Mutants of a nanobody against a (2Fe-2S) ferredoxin domain

An isoleucine in a cysteine-bearing loop marks the site considered here on a (2Fe-2S) ferredoxin domain-containing protein from Hyphomicrobiales. The binder, a 121-residue nanobody, covers this loop and reaches a neighbouring strand and helix with its CDR3. No experiment supports the structures or binding outcomes described; all are computed predictions.

Target sequence: MTIMPNKSSLPIARPKRPPPVLICGKCLSKIDGGKKLKHALKAELKQAAAAHGSKRPKLVTTGCLGICPKRAVVTASAPTLGRGEYVLLEQRKELEEAVTALMNQS

Starting nanobody: EVQLVESGGRLVRTGGSLRLSCAASGDISRIRFMGWFRQAPGKEREVVATIDSEGGYTWHADFVKGRFTISRDNAKNTVYLQMNSLKPEDTAVYYCAALVRRSGVYVSMHWGQGTQVTVSS

Backbone model:
Amino acid sequence: MTIMPNKSSLPIARPKRPPPVLICGKCLSKIDGGKKLKHALKAELKQAAAAHGSKRPKLVTTGCLGICPKRAVVTASAPTLGRGEYVLLEQRKELEEAVTALMNQS
Amino acid sequence: EVQLVESGGRLVRTGGSLRLSCAASGDISRIRFMGWFRQAPGKEREVVATIDSEGGYTWHADFVKGRFTISRDNAKNTVYLQMNSLKPEDTAVYYCAALVRRSGVYVSMHWGQGTQVTVSS
Repeated sequence: MTIMPNKSSLPIARPKRPPPVLICGKCLSKIDGGKKLKHALKAELKQAAAAHGSKRPKLVTTGCLGICPKRAVVTASAPTLGRGEYVLLEQRKELEEAVTALMNQS
Repeated sequence: EVQLVESGGRLVRTGGSLRLSCAASGDISRIRFMGWFRQAPGKEREVVATIDSEGGYTWHADFVKGRFTISRDNAKNTVYLQMNSLKPEDTAVYYCAALVRRSGVYVSMHWGQGTQVTVSS
């Protein structure tokens, strides 16, 4: 059968690569050390993915994700967006908690 | 919950001025940032200006820089958008929004119902 159901039931592909993690580019450009923070977030994502036996999500810089705070960075992932939530990074010490939140499937 | 109520939108002429207000109520201690957004018909909603919960830090989009000013009255839990030198392209529904802390590092976006600003030529 070339088409399973009617037009409202489209076939779904399930890629093995995890969805990207999004980071607001405007937020990064407004803080000192934004490049260093982005690098640290990428490294933390790699460590978290390795601990779970999964591939690291790509970290994708986007435009405004909703609101552009001056001294904080807005991030998101597929799970957080599915819940209508964002992860707000106000301090570098929050990186581990932020990655846990971004990767939380529940 | 956090509730946001905008007011002040109306019809003004090109070159005119207008001040929008956004009163916040409910669990306001959880608000981390507030801002103004706008959406013209057929266009995506865009951020206009933001302010932190204590009013010390503001940000303005380049397309409104020098014309619009966001400010906050902490005693009234109200955020304002002073709009000067208005142009027809500023015509839009203006929304107040807040980033509200849920738990830990999680925040959610809360929106007002919007207030219409129309700038006639």

Numbering runs sequentially along each chain and follows no antibody scheme. Each mutant is made from and compared with the template, meaning the best design so far.

1. As for G35->Y with L99->D, the binder is predicted to end up binding far worse. In the template, G35 of CDR1 grazes target I67 and L99 of CDR3 rests against it. The mutant has no reliable pose. A bulky ring and a charge may both suit this nonpolar spot poorly, but their effects cannot be separated.

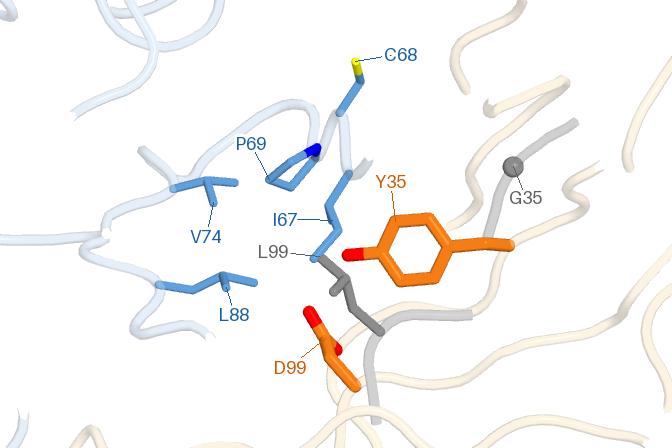
L99->D and G35->Y near target I67, P69 and L88, with old side chains in gray, new ones in orange and target residues in blue. Only one of the repeated predictions is pictured each time, with dashes for its possible hydrogen bonds; only those that persist from model to model count as bonds in the text.

2. Predicted binding strength for the V105->Y mutant is far lower than for the template. V105 of CDR3 lies against target V87 and E97, and its backbone hydrogen-bonds to that of target L88. With tyrosine the binder cannot be placed with confidence, perhaps because the ring is too large to allow this pairing.

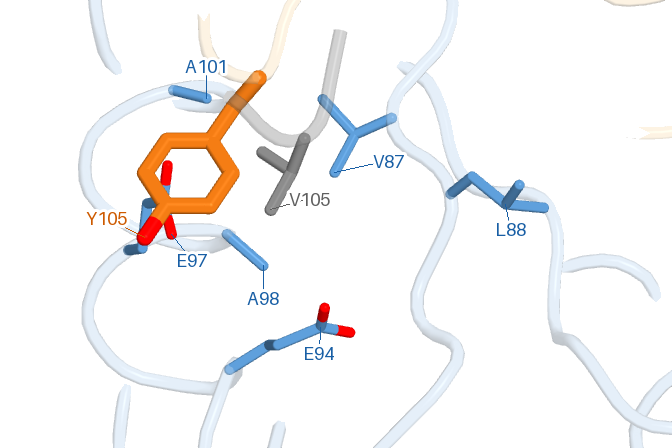
V105->Y laid onto the template's pose, beside target V87, L88 and E97.

3. Taken together, Y106->I and M109->Q are predicted to favor binding, and this CDR3 mutant becomes the template. I106 still meets target E85 and A101, but lacks the tyrosine's contact with target V87 and its hydrogen bonds to target A101 and N104. M109 leans on target G66 and I67, whereas Q109 hydrogen-bonds to the backbone of target L65 and I67 and touches target G66 and Y86. An amide plausibly suits exposed loop backbone, although this mutant alone cannot assign the credit.

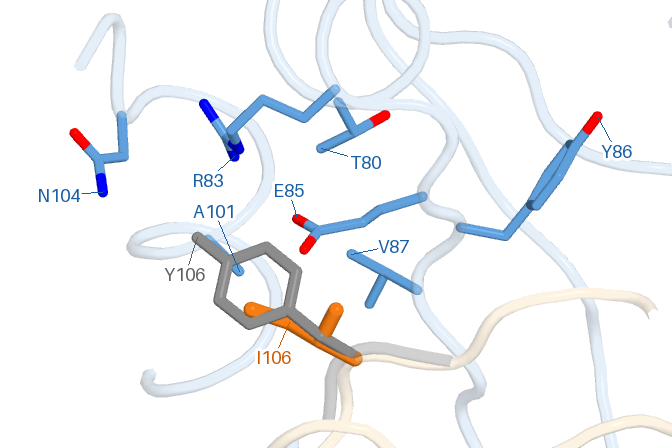
Y106->I among target E85, V87, A101 and N104.

4. For the binder carrying F33->E and T50->K, modelled association is disfavored relative to the template. F33 of CDR1 covers target P69, A72 and L88, while E33 only skims the loop. Position 50 in CDR2 makes little contact with either side chain. Binder F37 also loses target I67, and binder W59 loses target K30 and K70. The new charges find no salt-bridge partner on the target, which may explain the cost.

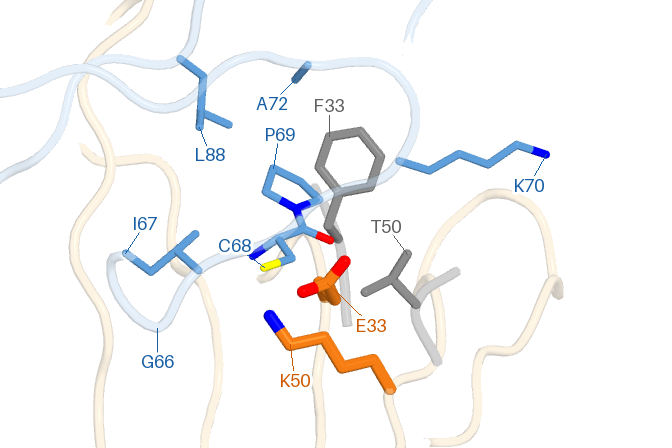
F33->E and T50->K beside target I67, C68, P69, K70 and L88.

5. The model estimates that Q109->M diminishes binding. Restoring methionine gives nonpolar contact with target G66 and I67 but removes the hydrogen bonds to the target's L65 and I67 backbone. This reversal isolates position 109 and suggests that the glutamine amide contributes to the gain in mutant 3.

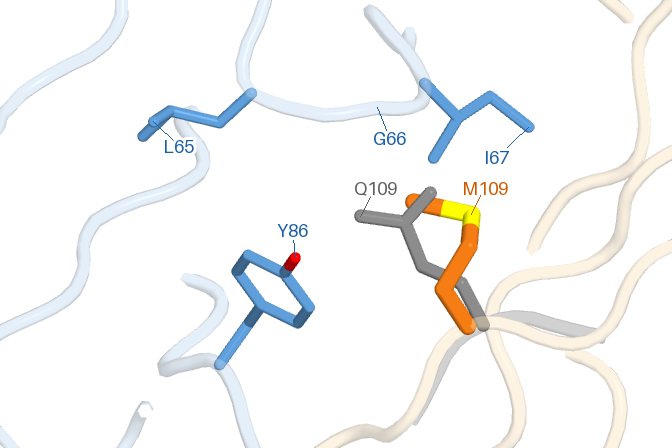
Q109->M beside target L65, G66, I67 and Y86.

6. As for V105->D, the binder is expected to bind far worse. The valine sits against target V87, E94 and E97, and the mutant yields no dependable pose. Aspartate would bring negative charge next to these helix glutamates. Read alongside the tyrosine result, this suggests a need for a compact, uncharged side chain.

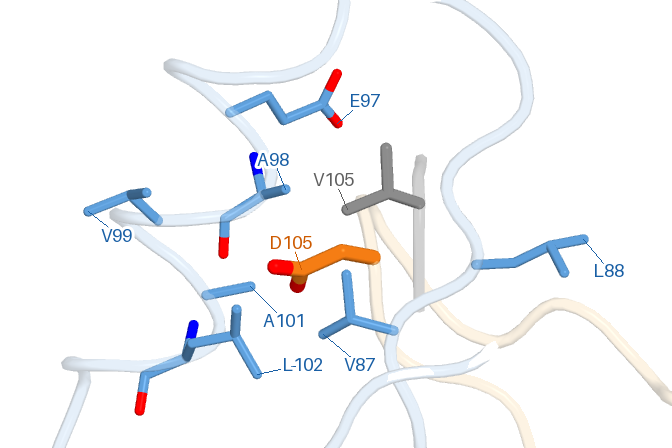
V105->D laid onto the template's pose, near target V87, L88 and E97.

7. Computed binding strength for the G55->D mutant is higher than for the template, which it replaces. G55 of CDR2 has no lasting target contact, whereas D55 forms a salt bridge with target R71. Binder D52 also bridges to that arginine, and binder Q109 and W111 gain contact with target I67, although binder F37 loses target G66. An acid probably complements this basic stretch of the loop.

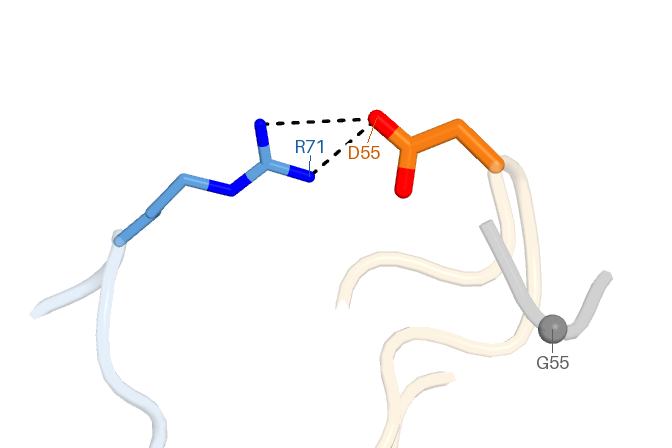
G55->D near target R71, with the old binder laid onto the new pose.

8. Taken on its own, Y57->F appears binding-neutral in the prediction, so the template keeps tyrosine. Y57 of CDR2 lies along target R71, and F57 along target K70 and R71. Either ring can rest on these long side chains, and the hydroxyl seems dispensable.

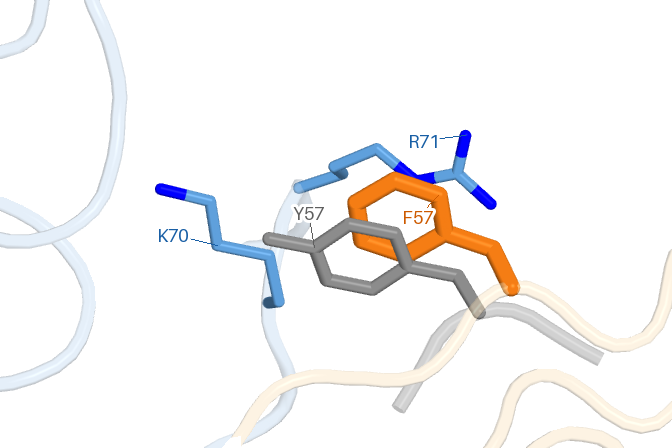
Y57->F beside target K70 and R71.

9. For the binder carrying V107->W, predicted association is strongly disfavored relative to the template. V107 of CDR3 fits against target Y86 and L88 and pairs with the backbone of the former. Tryptophan keeps that hydrogen bond and the leucine contact but no longer nestles against the tyrosine. The pose shifts, parting binder F37 from target I67 and binder D52 and Y57 from target R71. The indole is probably too large for the space.

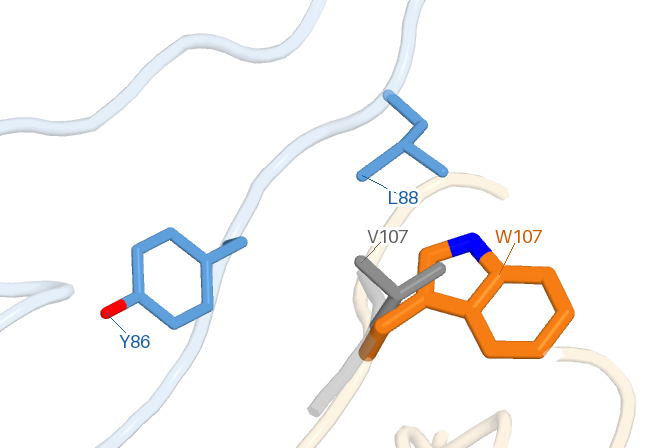
V107->W beside target Y86 and L88.

10. The model estimates that R32->F with V107->I diminishes binding. Position 32 in CDR1 trades a salt bridge with target E90 for contact with target L88, while I107 reproduces the valine's contacts. Binder D52, D55 and Y57 all lose target R71. The missing charge pairs are a plausible cause, but neither mutation is tested alone.

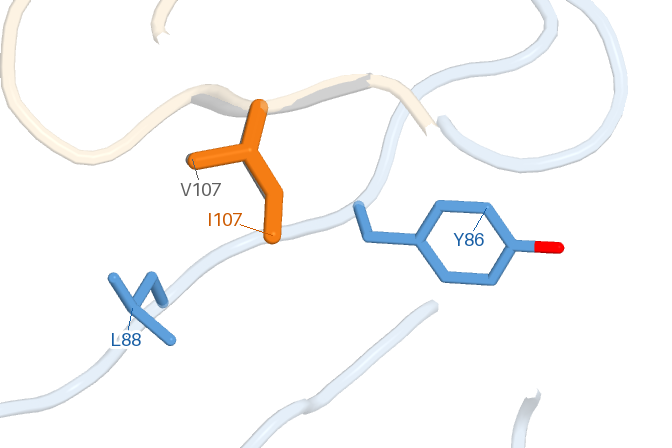
V107->I beside target Y86 and L88.

11. As for F33->S, the binder is predicted to end up binding far better, and this mutant becomes the template. Phenylalanine contacts target P69, A72 and L88, of which serine keeps only the proline. Binder R32, F37 and T50 gain contact with target P69, G66 and I67, respectively, while binder D52, D55 and Y57 let go of target R71. A small neutral residue may let the loop seat more comfortably, though the contacts do not explain the size of the gain.

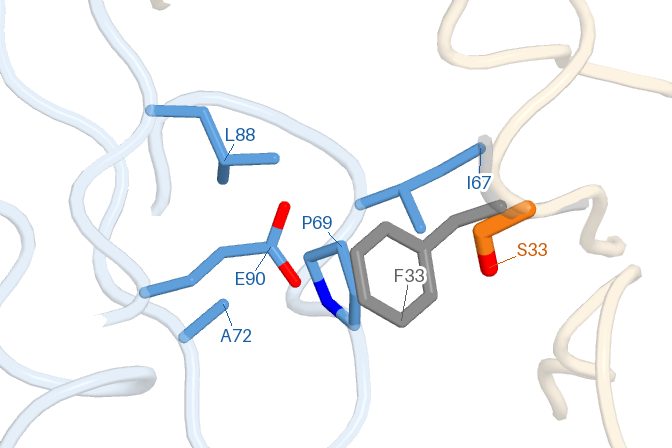
F33->S among target I67, P69, A72 and L88.

12. Modelled binding strength for the R101->P mutant is lower than for the template. R101 of CDR3 forms a salt bridge with target E90, whereas proline makes no persistent contact, and binder T50 also loses target I67. The lost charge pair probably matters, and proline may also constrain the CDR3 backbone.

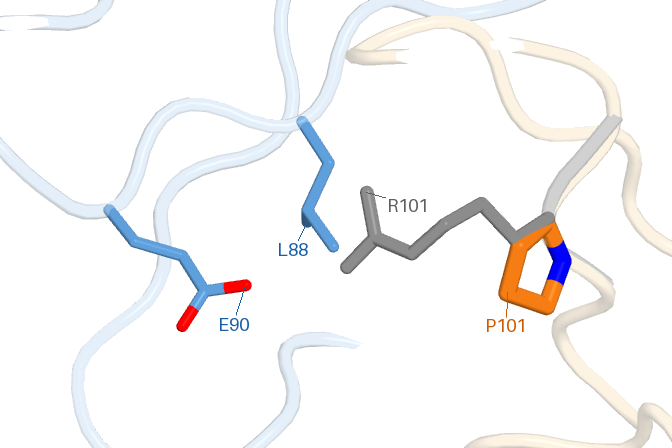
R101->P near target L88 and E90.

13. Taken together, L99->F and V107->T are predicted to disfavor binding strongly. L99 spans target I67, P69 and L88, while F99 meets target G66, I67 and Y86. T107 keeps the backbone hydrogen bond but loses the valine's nonpolar contact with target Y86 and L88. Binder R32 and S33 also lose target P69, and binder F37 loses target I67. Added bulk, added polarity or both may disturb this hydrophobic cluster.

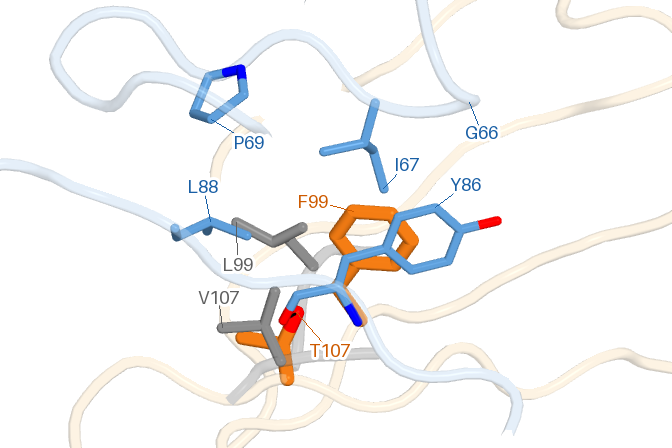
V107->T and L99->F among target I67, P69, Y86 and L88.

14. For the binder carrying D55->E and R101->K, computed association is disfavored relative to the template. Before and after, binder position 55 forms a salt bridge with target K70, and position 101 with target E90. The contacts therefore do not explain the result, though side-chain reach and geometry may matter.

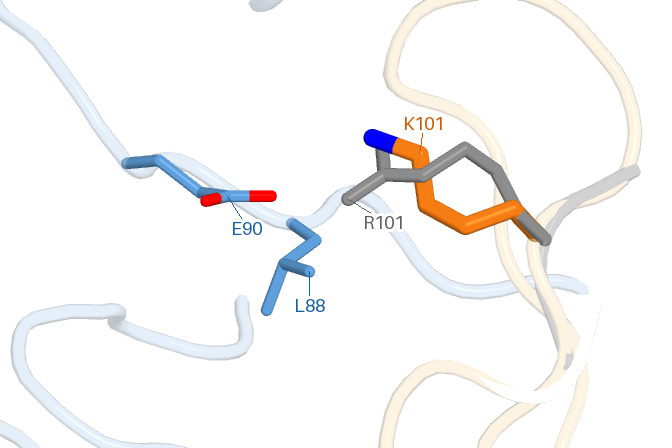
R101->K near target L88 and E90.

15. The model estimates that A98->V leaves binding about unchanged, and the template keeps alanine. Either residue at this CDR3 position only brushes target I67, so the extra methyl groups seem to add little to the interface.

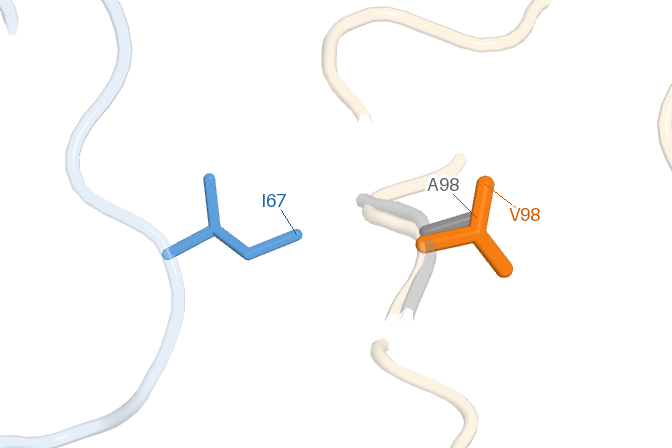
A98->V near target I67.

16. As for D52->Y, the binder is expected to bind far worse. D52 of CDR2 sits against target P69 and K70 and hydrogen-bonds to the lysine's backbone, while tyrosine makes only glancing contact there. Binder R32 and S33 lose target P69, and binder F37 loses target I67. Binder D55 regains target R71, apparently without compensating. The ring probably both removes a polar anchor and crowds the loop.

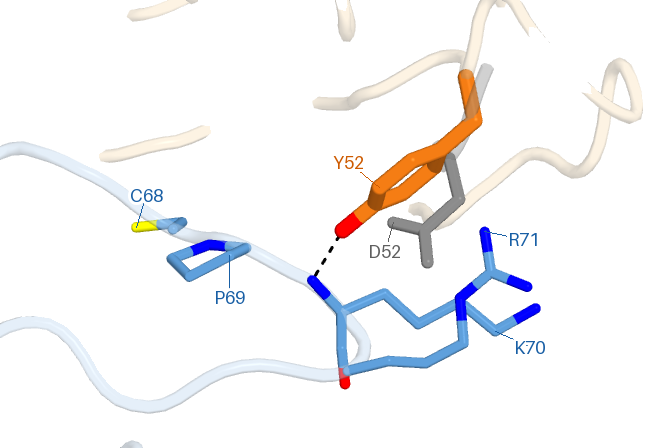
D52->Y beside target C68, P69, K70 and R71.

The best design overall is mutant 11, which carries F33->S, G55->D, Y106->I and M109->Q. It is predicted to bind far better than the starting nanobody, and its interface is modelled with confidence.

Final nanobody: EVQLVESGGRLVRTGGSLRLSCAASGDISRIRSMGWFRQAPGKEREVVATIDSEDGYTWHADFVKGRFTISRDNAKNTVYLQMNSLKPEDTAVYYCAALVRRSGVIVSQHWGQGTQVTVSS

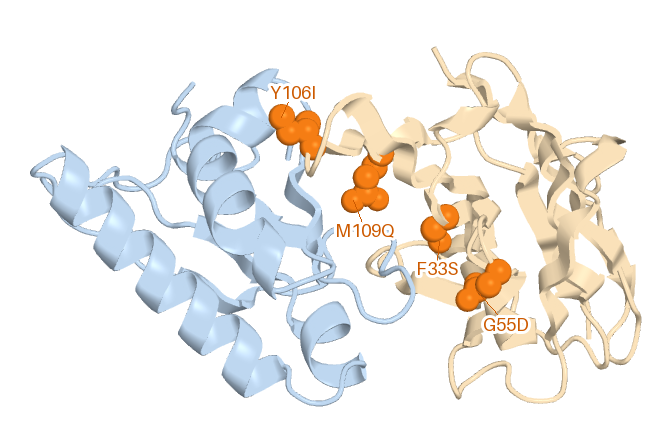
The whole final complex, with the target in pale blue, the binder in pale orange and side chains that differ from the start as orange spheres.

The predictions favor a binder that surrounds target I67 with nonpolar surface, supplied here by binder F37, T50, A97 and L99. They also favor polar partners for that loop's backbone, namely glutamine at binder position 109 and aspartate at 52. Beside target P69, a small serine at binder position 33 is much preferred to phenylalanine. Along the target strand from Y86 to L88, compact valines at binder positions 105 and 107 combine backbone pairing with close nonpolar contact.

Around this core, the predictions favor complementary charge, with binder R32 and R101 facing target E90 and binder D55 facing target K70. Binder positions 57 and 98 tolerate the conservative changes tried. The clearest things to avoid are large aromatic rings at binder positions 52, 105 and 107, an acid at 105 and proline at 101. The paired mutants also caution against adding charge or bulk near target I67, and against assuming that like-charged residues are interchangeable.